Scientist: How does a small helical binder cover exposed hydrophobic side chains while also satisfying the acidic ones beside them? That is the problem at this site on human Hikeshi.

The target: MFGCLVAGRLVQTAAQQVAEDKFVFDLPDYESINHVVVFMLGTIPFPEGMGGSVYFSYPDSNGMPVWQLLGFVTNGKPSAIFKISGLKSGEGSQHPFGAMNIVRTPSVAQIGISVELLDSMAQQTPVGNAAVSSVDSFTQFTQKMLDNFYNFASSFAVSQAQMTPSPSEMFIPANVVLKWYENFQRRLAQNPLFW

The starting minibinder: TPYVRAMMLRWRAILYRKRGDLEKAIEKLEEALRLNPKDPYAYLSLGKIYKRKGELEKAKEAFERAIEINPDTPLAWYRLARLYEEEGDTEEALKELEEAYELDPYNEEIKKELERLEK

Co-folded model of the target and the binder:
């Protein structure tokens, strides 16, 4: 469904569902986090005409969550990098996480994903400087992650000639995403700054 | 798998609900519940749809079913409280809203509604 990645940490792939159309990831020790990668795992795409609005939440001085719109993920852009280092004391955005179907952890920051109509998402304005604006170390990390995924998945490609009458199409085995995830996670655990 | 099919049906029902096609949304949620009968999010969606259709008793039954499956669900309690308020049963609305508040005391919307009804 969704994944959440912070440099130097294990990839989270088990988003907590908090409503029929809303999912969250907990971010402990959020004050040390500068960037977050949000991506789709690819097992369940959005229905056509829908996408995900991505929010960041942090606790204010009273422990109350303050939510800010970071940006979007879609079937056409299934991953995005968000800078959160400047957002930990900002004003909140309008957000759809007012009531959730879980008990909250008030001292932990969160990434929230709200599944919405693309037309509705077009009316939303992310907070300033949330998207990565430069080819800095985190942009290099994302490029290395994408290159690593592509190279790994491509090594398992099979020709369509073995599977269908249209031999020009290429396919990958369904478990390639899991194999990639396990390998990348192992490398990150060995060297949190390998990127 | 039956679990993956049920989840895809729920997501399609979300699309139909958001586009206002409530009958197709109900159809997809009922299909999802045949595959996963103890899905609190399917019942939560049904409750929201029945409320939009003005079928308040069916909406209440759906939210109560979601709570029966998982009582640690502030959203379900909150939705149920709003239904009782719309029926004019302020005493029951307050009881359900207090349950939602105890589960999520950091929710400003729940807190504001609780304070409003207690006056």
């Amino acid at each position: 469904m969704f994944g959440c990645l912070v440099a130097g940490r294990l990839v989270q792939t088990a988003a907590q569902q908090v409503a029929e159309d809303k999912f969250v990831f907990d971010l402990p020790d959020y004050e040390s986090i500068n960037h977050v990668v949000v991506f789709m795992l690819g097992t369940i795409p959005f229905p056509e005409g829908m996408g995900g609005s991505v929010y960041f939440s942090y606790p204010d001085s009273n422990g109350m969550p303050v939510w800010q719109l970071l940006g979007f993920v879609t079937n056409g852009k299934p991953s995005a990098i968000f800078k959160i280092s400047g957002l930990k004391s900002g004003e909140g955005s309008q957000h759809p996480f007012g009531a959730m179907n879980i008990v909250r952890t008030p001292s932990v920051a969160q990434i929230g994903i709200s599944v919405e109509l693309l037309d509705s998402m077009a009316q939303q304005t992310p907070v300033g400087n949330a998207a990565v604006s430069s080819v800095d170390s985190f942009t290099q990390f994302t490029q290395k992650m994408l290159d690593n995924f592509y190279n790994f998945a491509s090594s398992f490609a099979v020709s369509q000639a073995q599977m269908t009458p249209s031999p020009s199409e290429m396919f990958i085995p369904a478990n390639v995403v899991l194999k990639w995830y396990e390998n990348f996670q192992r490398r990150l655990a060995q060297n949190p700054l390998f990127w | 798998t039956p679990y993956v099919r049920a989840m895809m049906l729920r997501w399609r029902a979300i699309l139909y609900r958001k586009r206002g096609d409530l009958e197709k949304a109900i159809e997809k949620l009922e299909e999802a519940l045949r595959l996963n009968p103890k899905d609190p999010y399917a019942y939560l969606s049904l409750g929201k749809i029945y409320k939009r259709k003005g079928e308040l008793e069916k909406a209440k039954e759906a939210f109560e079913r979601a709570i029966e499956i998982n009582p640690d669900t502030p959203l379900a309690w909150y939705r149920l409280a709003r239904l009782y308020e719309e029926e004019g049963d302020t005493e029951e609305a307050l009881k359900e809203l207090e349950e939602a508040y105890e589960l999520d005391p950091y929710n400003e919307e729940i807190k504001k509604e609780l304070e409003r009804l207690e006056k």

Colleague: Every structure and binding outcome here is computed, not measured. Binder W11 lies against target F2, F23, I44, F46, P47 and V115. Binder R17, K18 and K48 form salt bridges with target E20 or D21, while binder Y41 and L75 reach target A19 and N101.

Scientist: Take the binder swaps Y41N, Y106V and E109L. Y41 hydrogen-bonds to the target's Q17 backbone and meets its A19, E20 and N101; Y106 touches target M64 and P106; E109 grazes target G98. True or false: this variant and the start have about equal predicted affinity?

Colleague: False; predicted binding is far worse, so the start remains our baseline. No reliable pose emerges. Losing Y41's broad aromatic contact is a plausible cause, but that swap isn't isolated.

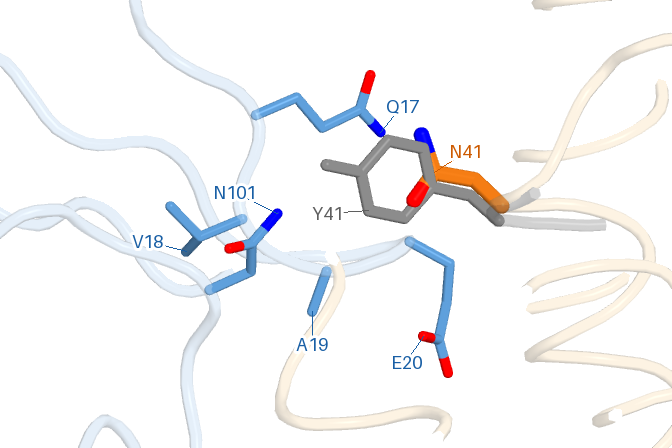
Y41N near target Q17, A19, E20 and N101, with the old side chain gray, the new one orange and target residues blue. Each close-up shows one of several predicted models, with close polar atoms joined by dashes; the text goes by what most predictions agree on, which may be fewer bonds.

Scientist: Binder M7 touches target M1, L15 meets target M50, K18 pairs with target D21, and N107 hydrogen-bonds to target G98. Tell me whether M7L, L15V, K18S and N107E together gain or lose predicted affinity.

Colleague: They lose heavily in the prediction, and the baseline stays. The pose is uncertain, but removing a positive charge and adding a negative one may suit this acidic site poorly.

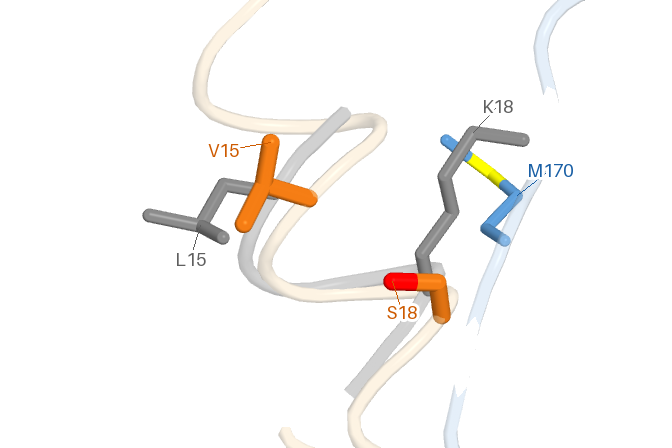
K18S and L15V, with the old binder overlaid on the new pose and target M170 drawn.

Scientist: Binder V4 has no stable contact, while M7, T73 and Y106 meet target M1, N101 and M64 respectively, and D104 grazes target R104. If I introduce V4I, M7F, T73S, D104A and Y106E, does predicted binding go down?

Colleague: No, it is predicted to rise, making this the baseline. F7 adds target I44, and E106 lies against target R104 with a backbone hydrogen bond. Binder R79 gains a salt bridge to target E20, and I110 reaches target A99. Any of these could contribute.

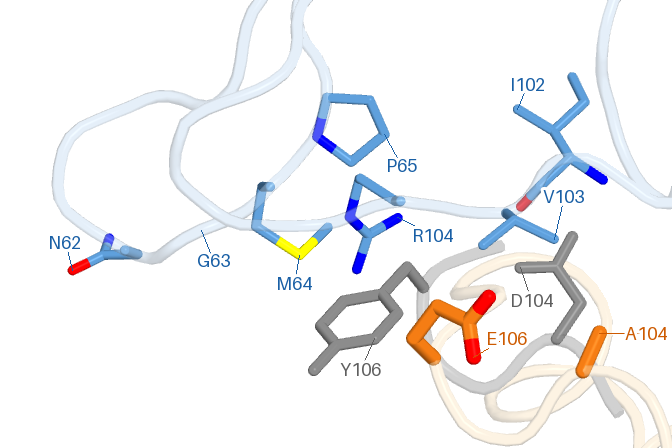
Y106E and D104A near target M64, P65, V103 and R104.

Scientist: Binder I4 and F7 touch target I44, R10 hydrogen-bonds to target E20's backbone, and E55 and S73 lack stable contacts. Is modelled binding lower or higher after I4V, F7M, R10M, E55K and S73D?

Colleague: Slightly higher in the model, so all carry forward. M7 keeps target M1 and I44, suggesting the ring is dispensable, and M10 rests against target E20. Yet the bridges from binder R17 to target D21 and R79 to target E20 disappear, leaving the gain hard to explain.

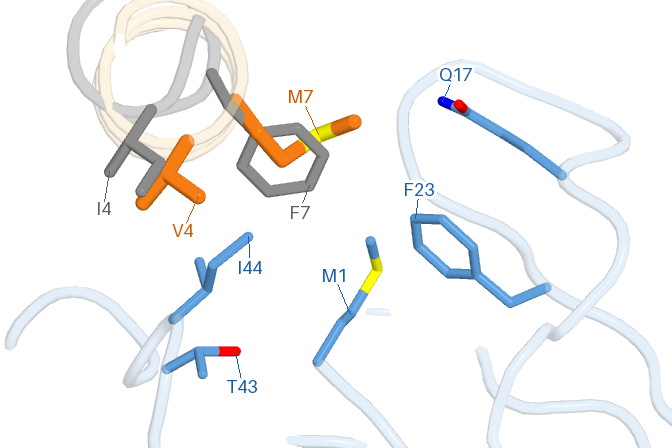
F7M and I4V near target M1, F23, T43 and I44.

Scientist: Binder S45 touches target E20, while L97 has no lasting contact. My claim: a variant with S45N and L97Y matches the baseline's predicted affinity. True or false?

Colleague: False; it is predicted to bind worse and is dropped. N45 only grazes target E20, binder W11 loses target P45, and L75 loses target A19. Looser hydrophobic packing may be responsible.

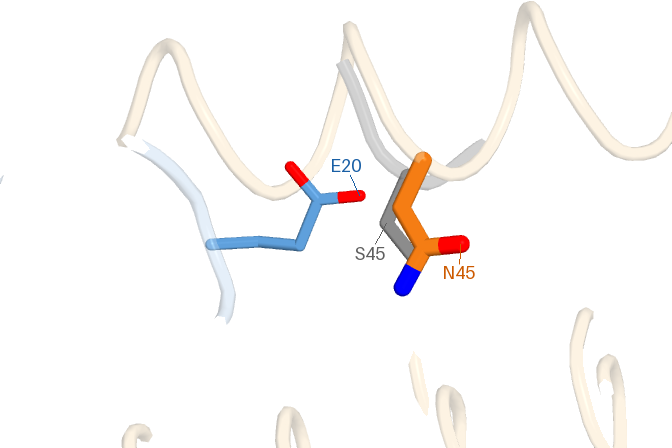
S45N beside target E20.

Scientist: Consider K53L, L97Y, E99K and A104D, all at positions without stable target contacts. Does that variant gain or lose predicted affinity?

Colleague: It loses predicted affinity, so the baseline stands. D104 brushes target M100 through I102, and binder D73 hydrogen-bonds to target N101. However, M7, W11 and L75 lose target M1, P45 and A19 respectively, which may outweigh those additions.

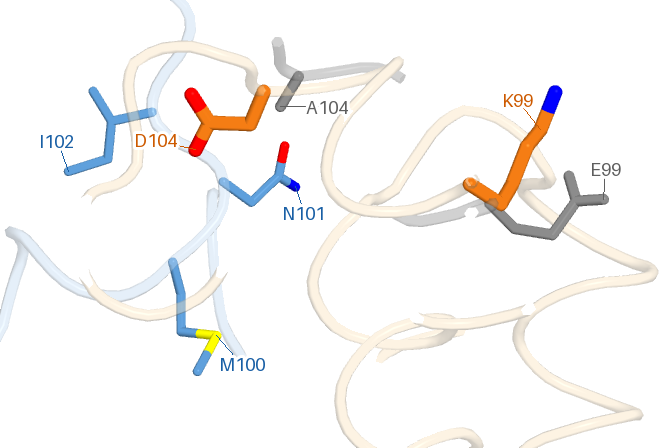
A104D and E99K with target M100, N101 and I102.

Scientist: Binder L44 grazes target E20, which S45 also contacts. So if I introduce L44M and S45N, does binding go down?

Colleague: Yes, predicted binding drops, and neither is kept. M44 loses target E20 and N45 just brushes it. Again W11 loses target P45 and L75 loses target A19, suggesting a shift across the interface.

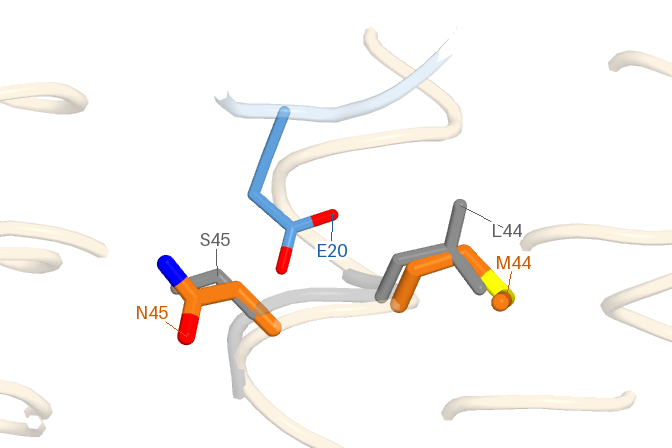
S45N and L44M with target E20.

Scientist: Binder E31 has no stable contact, S45 meets target E20, and D73 grazes target N101. Is binding lower or higher after E31K, S45N and D73S?

Colleague: Neither; the prediction is essentially the same, and the baseline stays. N45 sits against target E20. Binder R79 regains its bridge while L75 loses target A99, perhaps an even trade.

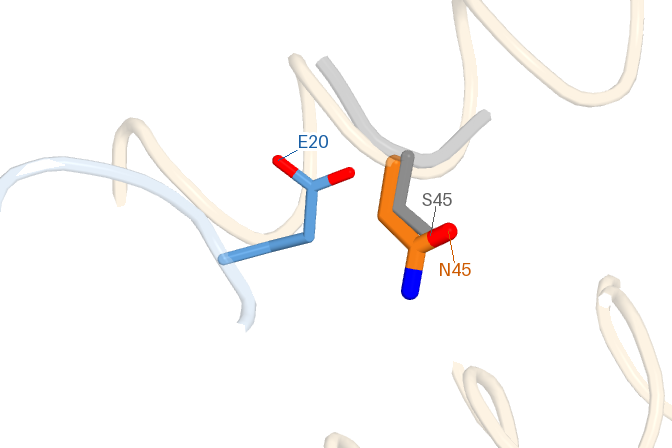
S45N shown with target E20.

Scientist: Pair S45N, at that target E20 contact, with R65K, where the arginine has no lasting target partner. True or false: variant and baseline bind about equally?

Colleague: False; modelled binding is worse, so neither stays. N45 only skims target E20. Despite new contacts along the binder's first helix, W11 loses target P45 and L75 loses target A19 and A99, a likely cost.

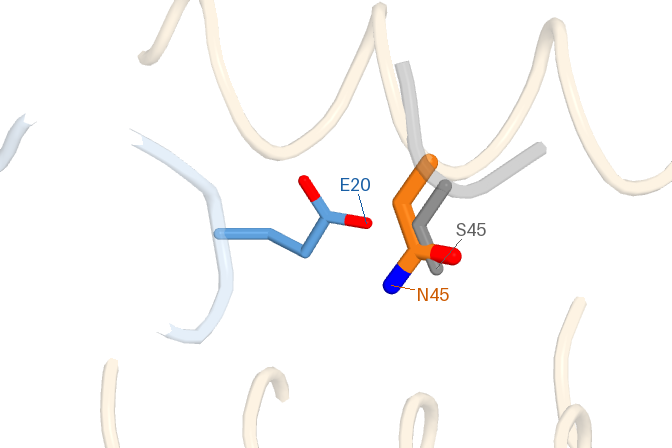
S45N next to target E20.

Scientist: Tell me whether K53L, K55D, D73S, E87M and E96A together gain or lose affinity. Of the old residues, only D73 reaches the target, lightly, at its N101.

Colleague: They gain a little predicted affinity and become the baseline. None of the new residues holds a target contact, but binder R17 and R79 recover their bridges to target D21 and E20, so the benefit may be indirect.

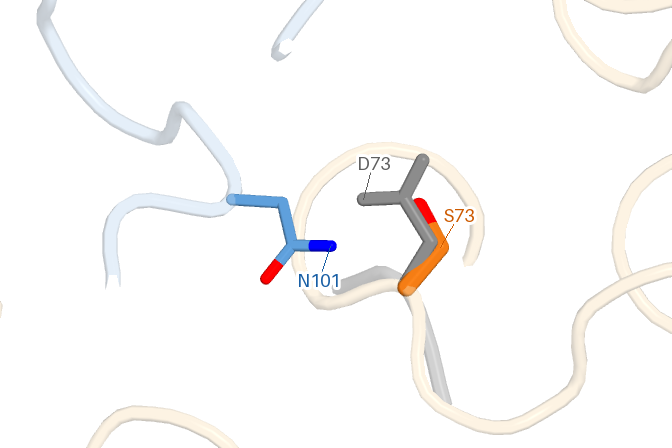
D73S with target N101.

Scientist: Binder K95, E99 and A104 lack stable target contacts. If I introduce K95E, E99K and A104D, does binding go down?

Colleague: No, it holds steady in the prediction, and we keep the baseline. D104 brushes target M100 and I102, probably too lightly to matter.

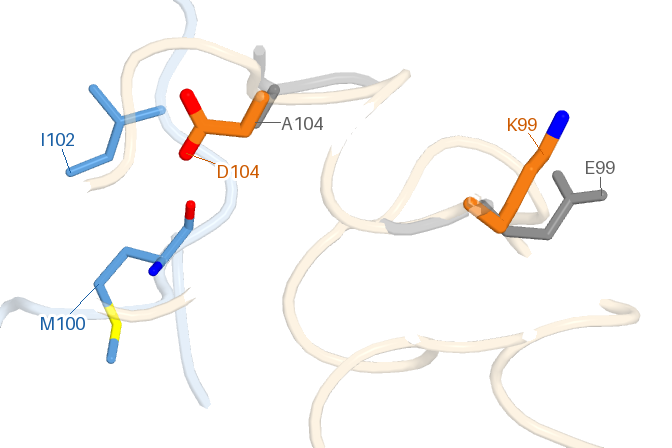
A104D and E99K with target M100 and I102.

Scientist: Binder S45 now only grazes target E20. Is binding lower or higher after S45N alone?

Colleague: Neither; computed binding is essentially unchanged, so serine stays. N45 makes fuller contact with target E20, while binder I14 gains target E20 and loses target M50. The earlier losses with S45N may therefore depend on its companions or the baseline.

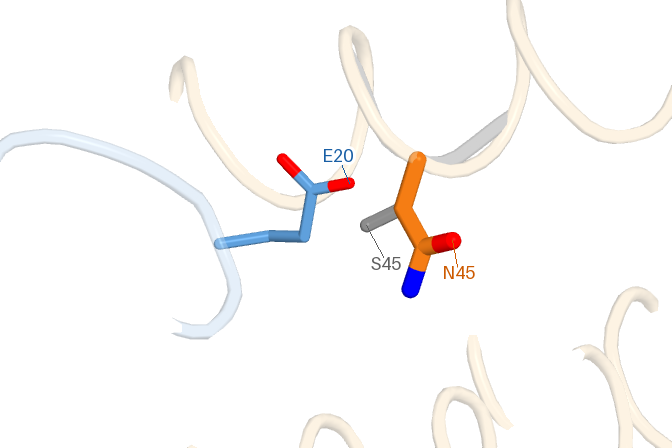
The S45N swap and target E20.

Scientist: Neither Y3 nor E99 of the binder consistently touches the target. My claim: Y3R with E99K leaves predicted binding about equal. True or false?

Colleague: False; predicted binding is slightly better, and both join the baseline. The contacts don't change, so they don't explain it. Added positive charge might favor the acidic site from a distance.

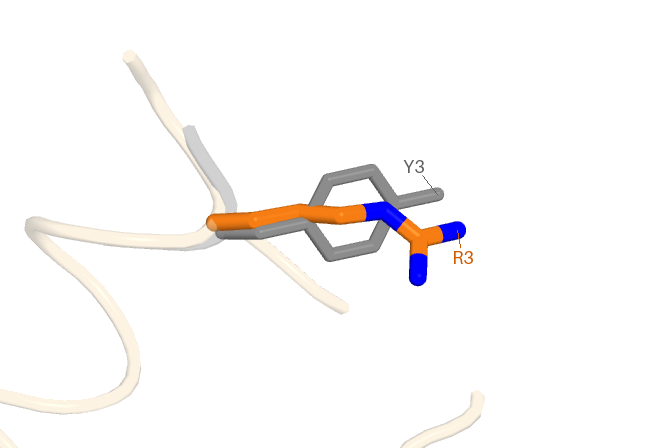
Y3R, with no target residue near enough to draw.

Scientist: Now take K24E, E31K, S45N, R65K and K95E. Among the old residues, only S45 touches the target, grazing its E20. Does this variant gain or lose affinity?

Colleague: It gains slightly in the prediction and becomes the baseline. N45 rests against target E20, and binder Y41, S73 and the L75 backbone gain hydrogen bonds to target N101. That network may help, though no single swap can take credit.

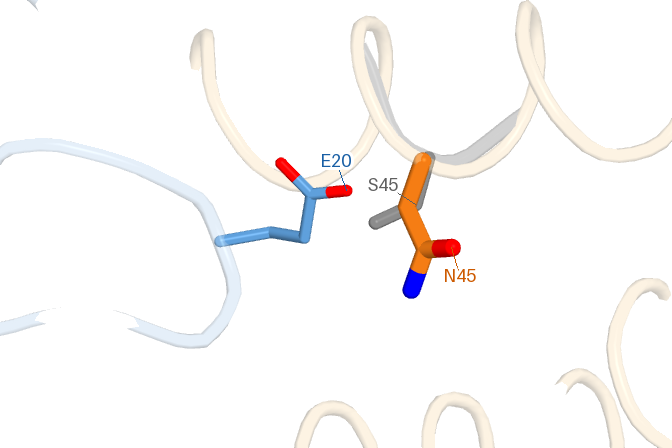
S45N alongside target E20.

Scientist: Besides that backbone bond, binder L75 lies against target A19, A99 and M100. So if I introduce L75V, does binding go down?

Colleague: Yes, predicted binding drops, so leucine stays. V75 retains only target M100, and binder Y41 and S73 lose their hydrogen bonds to target N101. Valine is probably too short to span the gap between target A19 and A99.

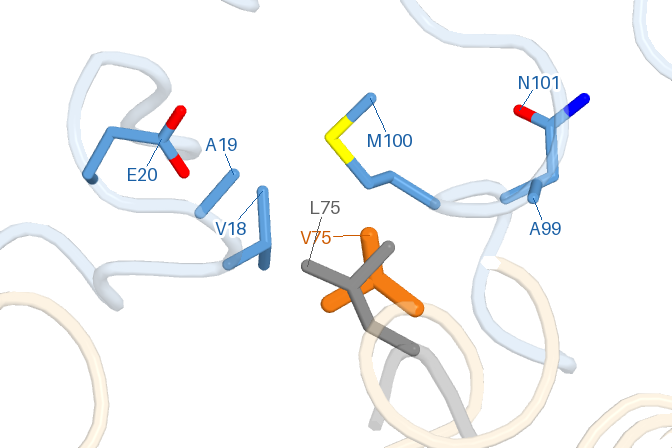
L75V among target A19, A99, M100 and N101.

Scientist: Which design comes out best overall?

Colleague: The baseline we just kept, which has a confidently modelled interface and is predicted to bind far better than the start.

Its sequence: TPRVRAMMLMWRAILYRKRGDLEEAIEKLEKALRLNPKDPYAYLNLGKIYKRLGDLEKAKEAFEKAIEINPDSPLAWYRLARLYEEMGDTEEALEALEKAYELAPENEEIKKELERLEK

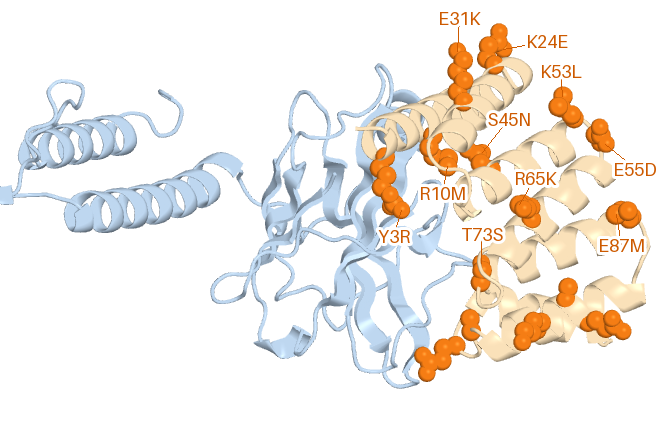
The final complex, with the target pale blue, the binder pale orange and side chains that differ from the start as orange spheres.

Scientist: What does this target want from a binder?

Colleague: The predictions favor hydrophobic anchors with polar partners alongside. A large aromatic at binder position 11 covers the patch around target F23 and F46, though no swap tests it. Leucine at 75 has the most direct support, since shortening it alone lowers predicted binding. Tyrosine at 41 spans target Q17 and N101, and serine at 73 offers the latter another hydrogen bond. Positive side chains at binder 17, 18, 48 and 79 pair with target E20 or D21, while position 45 accepts serine or asparagine, depending on context.

The predictions argue against shortening L75, and against combinations that pull it from target A19 and W11 from target P45. They also advise caution in shrinking Y41 or neutralizing K18, although those large losses come only alongside other swaps.